# Side-chain changes in a minibinder against a Burkholderiales PEP-CTERM protein

Our target was a putative secreted protein from Burkholderiales that carries a PEP-CTERM sorting signal. The site lay across several strands and their glycine-rich loops, a surface mixing exposed backbone, tyrosines and acidic side chains.

The target sequence: MKLKQVLSNAAVAATLLWAGIANAAWYQFTLTGDYSATWQIDSATIPDEYGLGGGMLFYDVVGNYTGAVSELADVTFYHADVGGGLTLEDYYGGSILVQTDGPQLYSGSEEAPSFLAGTYQLTEYQGPGAYTLTISAVPEPATYGMLLAGMGLVGFAVRRRQRQ

The starting binder, 83 residues long: DNNLGLLLPLFYKIFPSLTDEMDKLIEEIENSPDGVTEKSIKMMEEILDKMYPEVEGASEEKKKLYISVGEKLLEVFKEIKNQ

Here is the predicted structure of the unmutated complex.
Amino acid sequence: MKLKQVLSNAAVAATLLWAGIANAAWYQFTLTGDYSATWQIDSATIPDEYGLGGGMLFYDVVGNYTGAVSELADVTFYHADVGGGLTLEDYYGGSILVQTDGPQLYSGSEEAPSFLAGTYQLTEYQGPGAYTLTISAVPEPATYGMLLAGMGLVGFAVRRRQRQ
Amino acid sequence: DNNLGLLLPLFYKIFPSLTDEMDKLIEEIENSPDGVTEKSIKMMEEILDKMYPEVEGASEEKKKLYISVGEKLLEVFKEIKNQ
């Protein structure tokens, strides 16, 4: 086994690990238990409404929401000082899908939040429900890895521009 | 800034003891052909009168936040009424 091959493989693995640790492109949210839903929020998304020290609200978040009339829900995350957790609202269907208490799921200000990847226990607001929320950071693909695979894709990109 | 979509859920979460009063106010507004009226504003002012004693036991930082949510919500209703 050649030393250059071993070092090359270790360098690629280290690069992917650093890319995954350094930046999340998206956060994947998975709620299970007495209610089930999944959704994603882009790490660069600014909340549509926020109150410093209170919470933040994202409109029309695309996902899968049990019982909703569409794939859209409004998502509110609460500061620890007001009980933490989240609310999912089927705004177009006119119902609250779930309202919870729990830990604060973000750091930073409500104007510029950073979601906290992890697994959390949430409880139903004024009810007996219990939920598990998993927040997963989904890193951006490594640029060099995509460029190397994309040497064959230069022709694909040219064909896409011509199609438009 | 007119943050009704955030302020109302925050109010319910902060003041669960005032849920029935707030539900009555929202129902009054929804059933009113004129939307938010002087009656609605008076009902919200009565809700605030009940809110102020409830926050007395909170820390100064929490008290400030809680009062701000209630008072901003009244301001938003007043703005809606004047449209």

Every structure and outcome here came from computation, and none was checked in the laboratory. At the start, the binder met the target mainly through helix 1, with further contacts from helix 4. Each candidate was made from the best design so far and compared with it.

## Tyr12 to Phe and Leu65 to Val

Changing binder Tyr12 to Phe and Leu65 to Val gave a predicted loss, so the starting design stayed. Tyr12, in helix 1, had made a backbone hydrogen bond to target Tyr125, while Leu65, in helix 4, rested against target Gly53. The candidate could not be placed reliably, and neither change could be singled out.

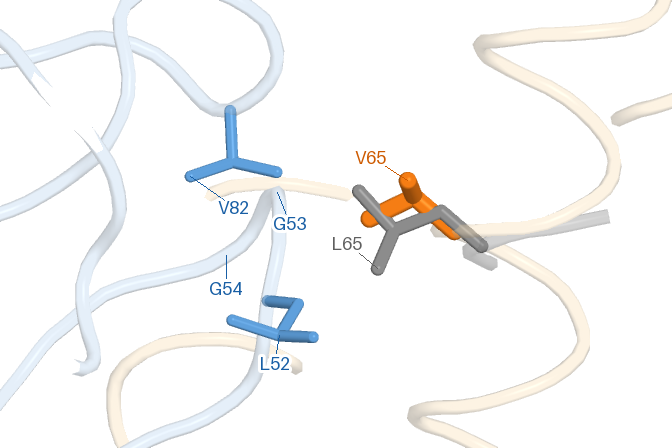
Leu65 to Val near target Gly53 and Val82, with the old side chain gray, the new one orange and target residues blue. Only one of the repeated predictions is pictured each time, with dashes for its possible hydrogen bonds; the description keeps to bonds found in a majority of the models.

## Leu10 to Met and Glu21 to Asp

Leu10 to Met with Glu21 to Asp made a better predicted binder, and both were carried forward. Like leucine, Met10 in helix 1 touched target Gly54, Tyr78 and Val82, while position 21 in helix 2 made no lasting contact. Binder Leu6 gained packing against target Leu57 but lost its backbone bond to target Glu49. Flexible methionine may have settled better into the patch, though it was not tried alone.

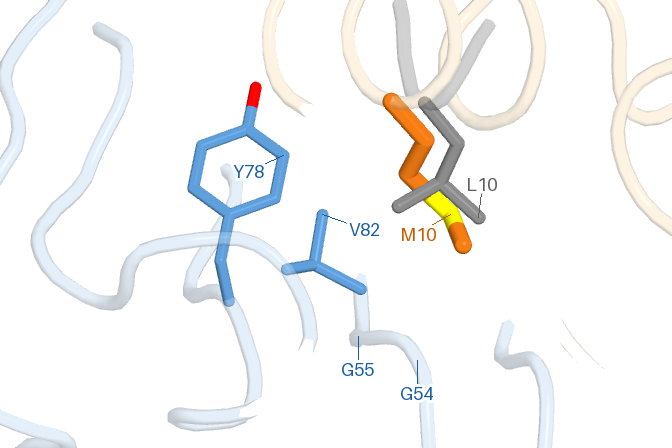
Leu10 to Met beside target Gly54, Tyr78 and Val82.

## Lys13 to Arg

Lys13 to Arg was predicted to weaken binding and was dropped. From helix 1, the lysine had formed a salt bridge with target Asp101, hydrogen-bonded to the target backbone at Gly84 and Thr100, and lain against target Tyr78, Val82, Gly83 and Tyr125. Arginine kept those polar links and added one to Val82's backbone, but lost packing with Val82 and Gly83. Its broader tip probably fitted less well, despite the same charge.

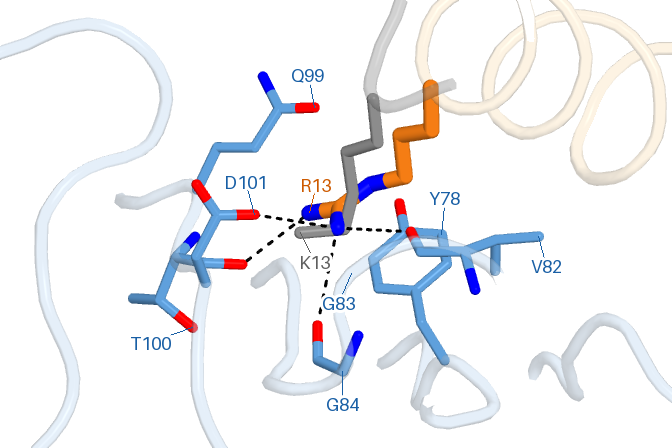
Lys13 to Arg among target Tyr78, Val82, Gly84, Thr100 and Asp101.

## Lys62 to Glu and Tyr66 to Thr

A large predicted loss followed Lys62 to Glu with Tyr66 to Thr. Both helix 4 residues had held target Asp81, the lysine by a salt bridge and the tyrosine by a hydrogen bond to its backbone. No dependable complex emerged; plausibly glutamate repelled the aspartate and threonine was too short to reach.

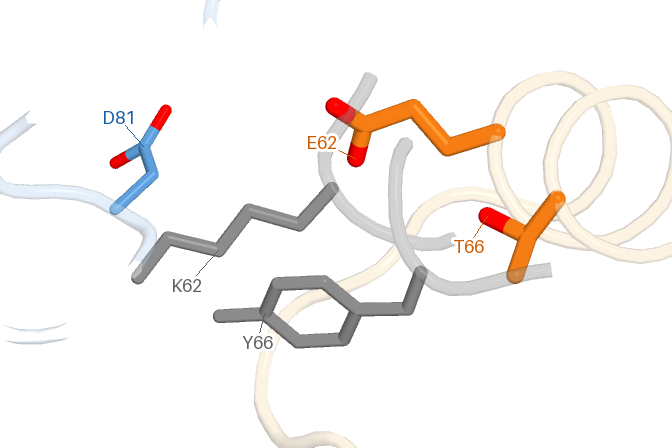
Lys62 to Glu and Tyr66 to Thr, laid onto the earlier pose near target Asp81.

## Lys13 to Asp and Leu65 to Tyr

Lys13 to Asp with Leu65 to Tyr was predicted to be severely damaging, and the binder's position became uncertain. Aspartate would have put a negative charge near target Asp101, and tyrosine may have crowded target Gly53 and Gly54, where the leucine had rested.

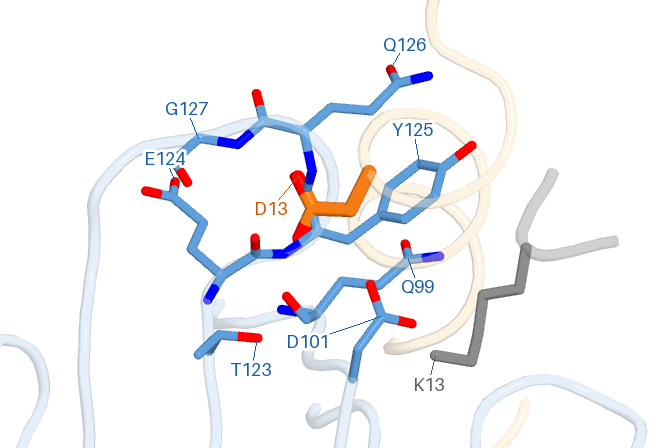
Lys13 to Asp, overlaid on the earlier pose near target Asp101 and Tyr125.

## Leu6 to Ile

Leu6 to Ile alone brought a predicted gain and was kept. Near the start of helix 1, isoleucine still touched target Glu49, Tyr50, Gly55 and Met56, though no longer Leu57. The backbones of binder Gly5 and Ile6 both recovered hydrogen bonds to target Glu49, and binder Asp1 no longer sat near that like charge. Branching closer to the backbone may have seated this end of the helix better.

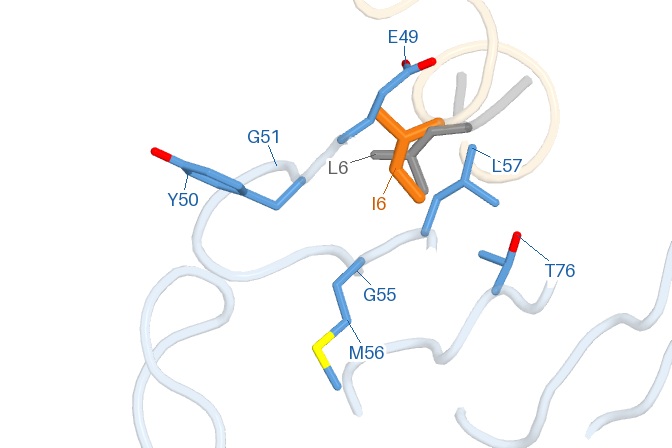
Leu6 to Ile among target Glu49, Tyr50, Gly55, Met56 and Leu57.

## Tyr12 to Gly and Lys13 to Phe

With Tyr12 to Gly and Lys13 to Phe, the candidate was a much poorer predicted binder and had no trustworthy placement. Phenylalanine could supply neither lysine's salt bridge to target Asp101 nor its side-chain hydrogen bonds, and glycine may have loosened helix 1.

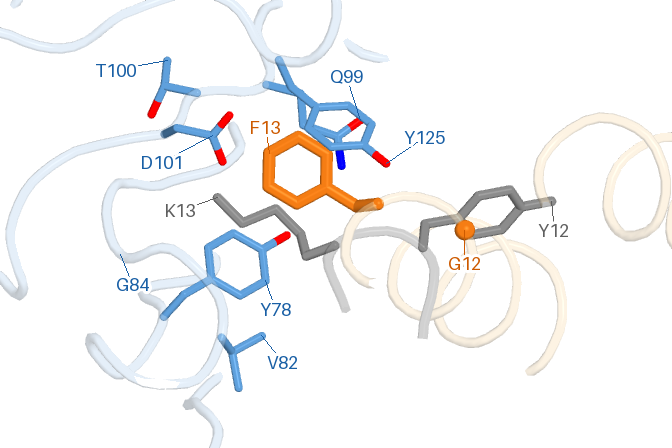
Tyr12 to Gly and Lys13 to Phe, laid onto the earlier pose near target Tyr78, Asp101 and Tyr125.

## Asn2 to Ile and Met10 to Asp

Asn2 to Ile with Met10 to Asp was predicted to weaken binding sharply. Asn2, in the binder's opening loop, had no regular partner, whereas Met10 had covered target Gly54, Tyr78 and Val82. Burying a charge there seemed the likelier problem, although no reliable structure showed it.

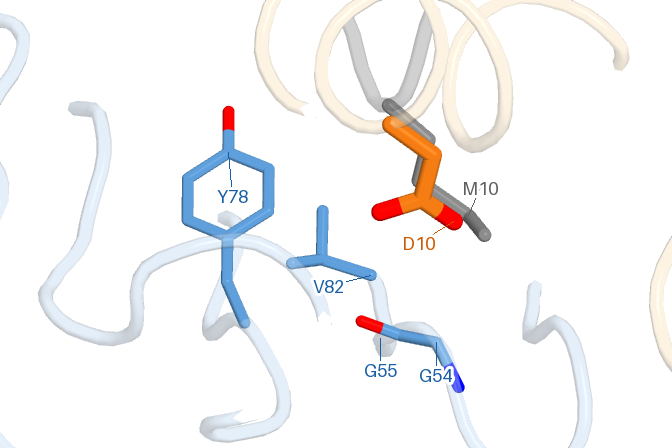
Met10 to Asp, overlaid on the earlier pose by target Gly54, Tyr78 and Val82.

## Pro9 to Asn and Val76 to Ile

Pro9 to Asn with Val76 to Ile produced a large predicted gain, and both joined the best design so far. Asn9 kept proline's contact with target Tyr78 and added a hydrogen bond to target Thr76. Nearby, binder Asn3 bonded to the backbone of target Tyr50, binder Leu4's backbone bonded to target Glu49, and binder Ile6 reached target Leu57.

Removing proline may also have relaxed helix 1. Binder position 76, in helix 4, had no persistent target contact, but could have contributed through the fold.

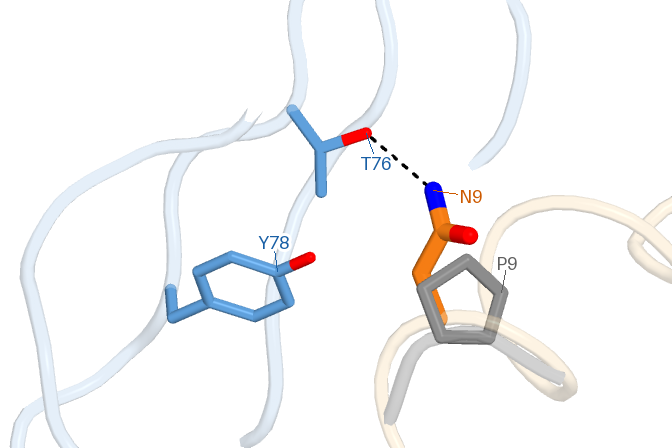
Pro9 to Asn beside target Thr76 and Tyr78.

## Asn9 to Tyr and Lys13 to Met

Asn9 to Tyr with Lys13 to Met was predicted to be highly damaging, leaving the complex unresolved. Methionine resembled lysine's stalk but lacked the charged tip that met target Asp101, and tyrosine probably could not reproduce asparagine's bond to target Thr76.

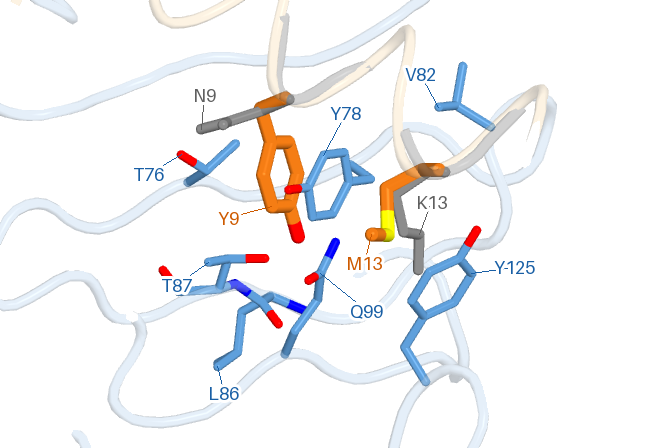
Asn9 to Tyr and Lys13 to Met, laid onto the earlier pose near target Thr76, Tyr78 and Tyr125.

## Gly57 to Asp

Binder Gly57 to Asp was predicted to be tolerated, with about the same result, and was not adopted. Neither residue at this helix 3 position engaged the target consistently, which fitted the lack of effect.

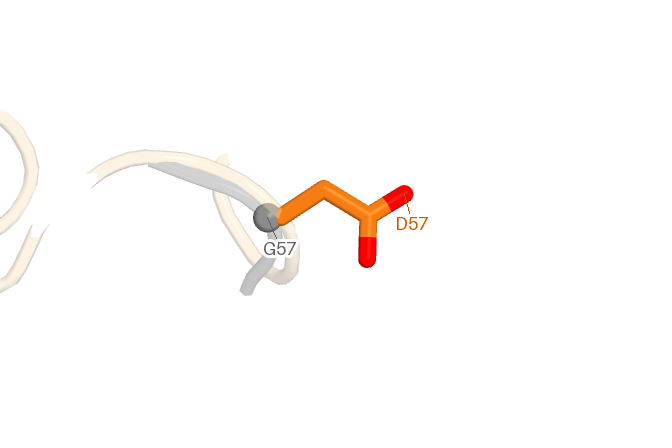
Gly57 to Asp, with no target residue close enough to draw.

## Gly5 to Tyr and Lys62 to Tyr

Changing Gly5 to Tyr and Lys62 to Tyr led to a large predicted loss. Gly5's backbone had bonded to target Glu49, and Lys62 had lain against target Asp81. Either ring might have obstructed the approach, but without a credible complex the cause stayed open.

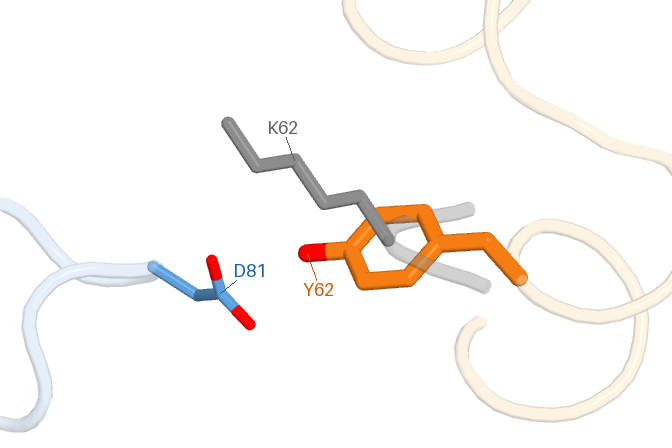
Lys62 to Tyr, overlaid on the earlier pose near target Asp81.

## Asn2 to Tyr and Met10 to Phe

Asn2 to Tyr with Met10 to Phe made a far poorer predicted binder, with no settled orientation. Only Met10 had been in regular contact, with target Gly54 and Val82. A rigid ring may have been too bulky there, although the loop change could not be excluded.

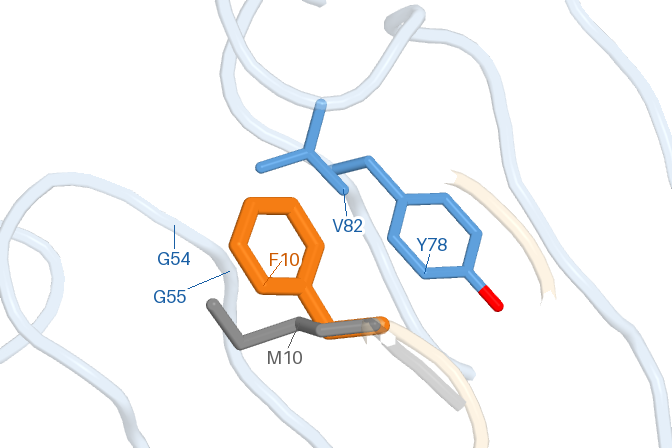
Met10 to Phe, laid onto the earlier pose by target Gly54, Tyr78 and Val82.

## Leu7 to Tyr and Lys64 to Glu

Leu7 to Tyr with Lys64 to Glu was predicted to be advantageous, and both were retained. Leu7 in helix 1 had lacked a stable target contact, whereas tyrosine lay against target Gly51; binder Met10 also regained target Tyr78. Glycine leaves backbone exposed for a flat ring to cover, which may have helped. Position 64 in helix 4 had no regular target partner before or after, and its share was unknown.

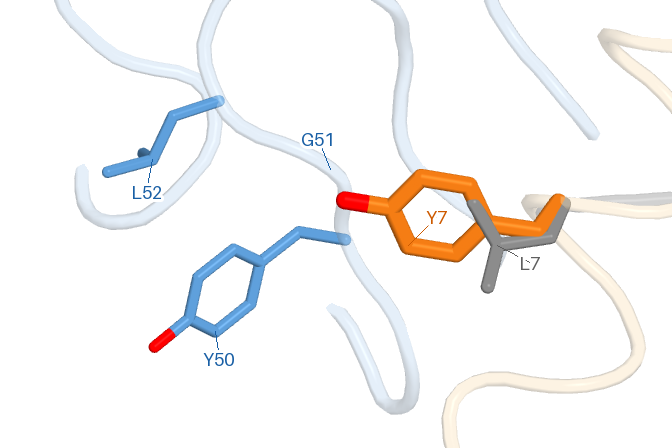
Leu7 to Tyr beside target Tyr50, Gly51 and Leu52.

## Tyr7 to Trp and Lys13 to Asn

Tyr7 to Trp with Lys13 to Asn was predicted to weaken binding greatly, and no convincing arrangement was found. Asparagine, short and neutral, probably could not replace lysine's links to target Gly84, Thr100 and Asp101. Tryptophan's effect at target Gly51 could not be separated out.

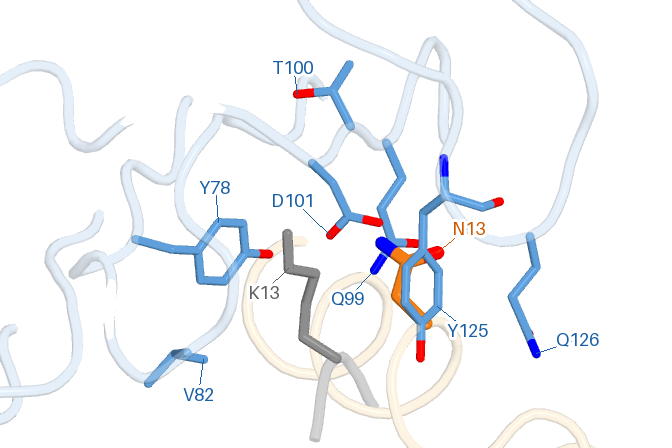
Lys13 to Asn, overlaid on the earlier pose near target Thr100, Asp101 and Tyr125.

## Ile6 to Phe and Leu65 to Ile

Ile6 to Phe with Leu65 to Ile gave a large predicted loss. Phe6 kept isoleucine's packing partners and added target Thr76, while Ile65 pressed on target Gly53, which leucine had only grazed. However, binder positions 5 and 6 lost their backbone bonds to target Glu49, binder Asn3 left target Tyr50, and binder Tyr7 left target Gly51. The binder's opening loop now met target Tyr59 and Tyr91, suggesting that the larger ring had displaced the start of the helix.

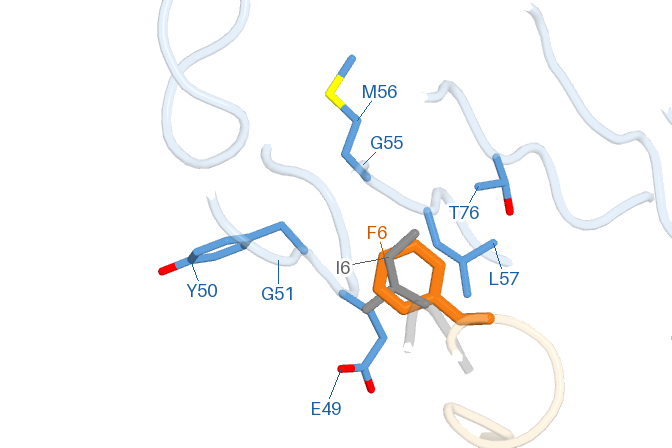
Ile6 to Phe among target Glu49, Tyr50, Met56, Leu57 and Thr76.

## Met10 to Tyr and Pro16 to Phe

A much poorer predicted binder came from Met10 to Tyr with Pro16 to Phe, and its placement was unreliable. Tyrosine may have crowded methionine's patch at target Gly54, Tyr78 and Val82. Replacing Pro16 could also have disturbed the binder loop that leaned on target Tyr125 and Gln126.

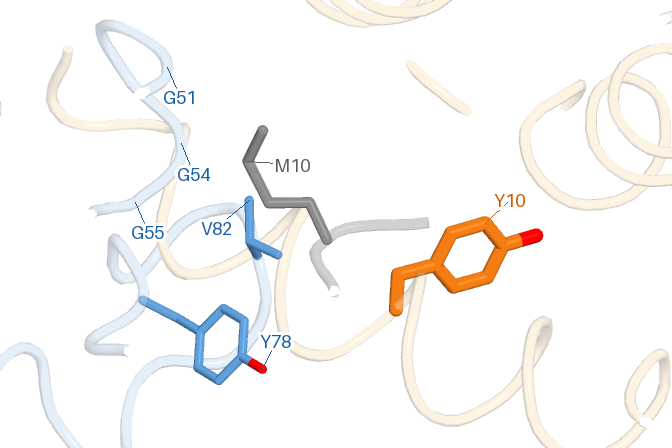
Met10 to Tyr, laid onto the earlier pose by target Gly54, Tyr78 and Val82.

## Ile6 to Arg and Tyr12 to His

Ile6 to Arg with Tyr12 to His was predicted to be very damaging, and yielded no well-defined complex. A long, charged arginine probably suited isoleucine's niche by target Met56 and Leu57 poorly. Histidine could in principle have kept the backbone bond to target Tyr125, so its role was unclear.

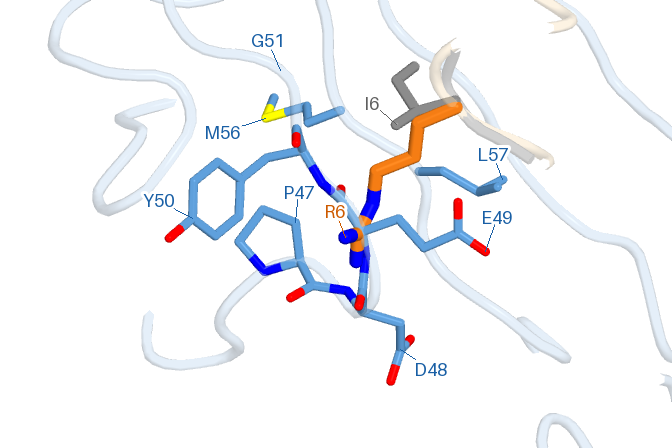
Ile6 to Arg, overlaid on the earlier pose near target Glu49, Met56 and Leu57.

## The changes carried forward

The best design overall combined Leu6 to Ile, Leu7 to Tyr, Pro9 to Asn, Leu10 to Met, Glu21 to Asp, Lys64 to Glu and Val76 to Ile. It was a far better predicted binder than the start, with a confidently modelled interface.

Its sequence: DNNLGIYLNMFYKIFPSLTDDMDKLIEEIENSPDGVTEKSIKMMEEILDKMYPEVEGASEEKKELYISVGEKLLEIFKEIKNQ

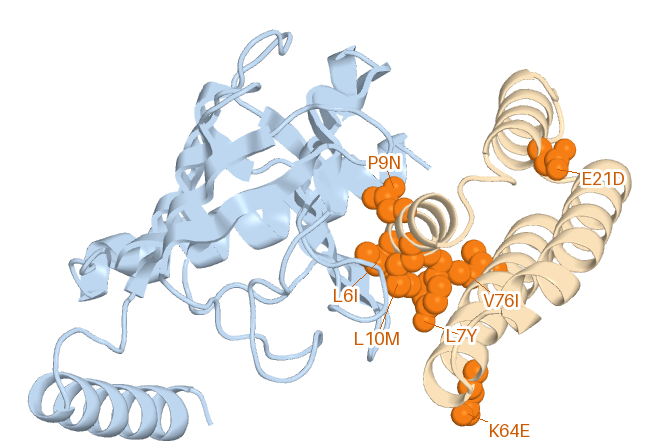
The final complex, with the target pale blue, the binder pale orange and side chains that differ from the start as orange spheres.

So what did this target want? The predictions favored a binder whose first helix carried the interface, with the backbone of positions 4 to 6 bonded to target Glu49. They favored nonpolar, nonaromatic side chains at Ile6 and Met10; every candidate with a ring or a charge there fared much worse, though always alongside another change. They also favored lysine at binder position 13, its stalk packed and its tip meeting target Asp101 and nearby backbone. Even arginine fell short there.

With less certainty, because the changes came in pairs, the predictions favored binder Tyr7 over target Gly51 and a small hydrogen-bonding Asn9 beside target Thr76. They likewise favored keeping binder Gly5, Tyr12 and Pro16, with Lys62 and Tyr66 supporting the interface at target Asp81. They argued against acidic replacements facing target Asp81 or Asp101, and against bulk that added contacts at the cost of the hydrogen bonds at the start of helix 1.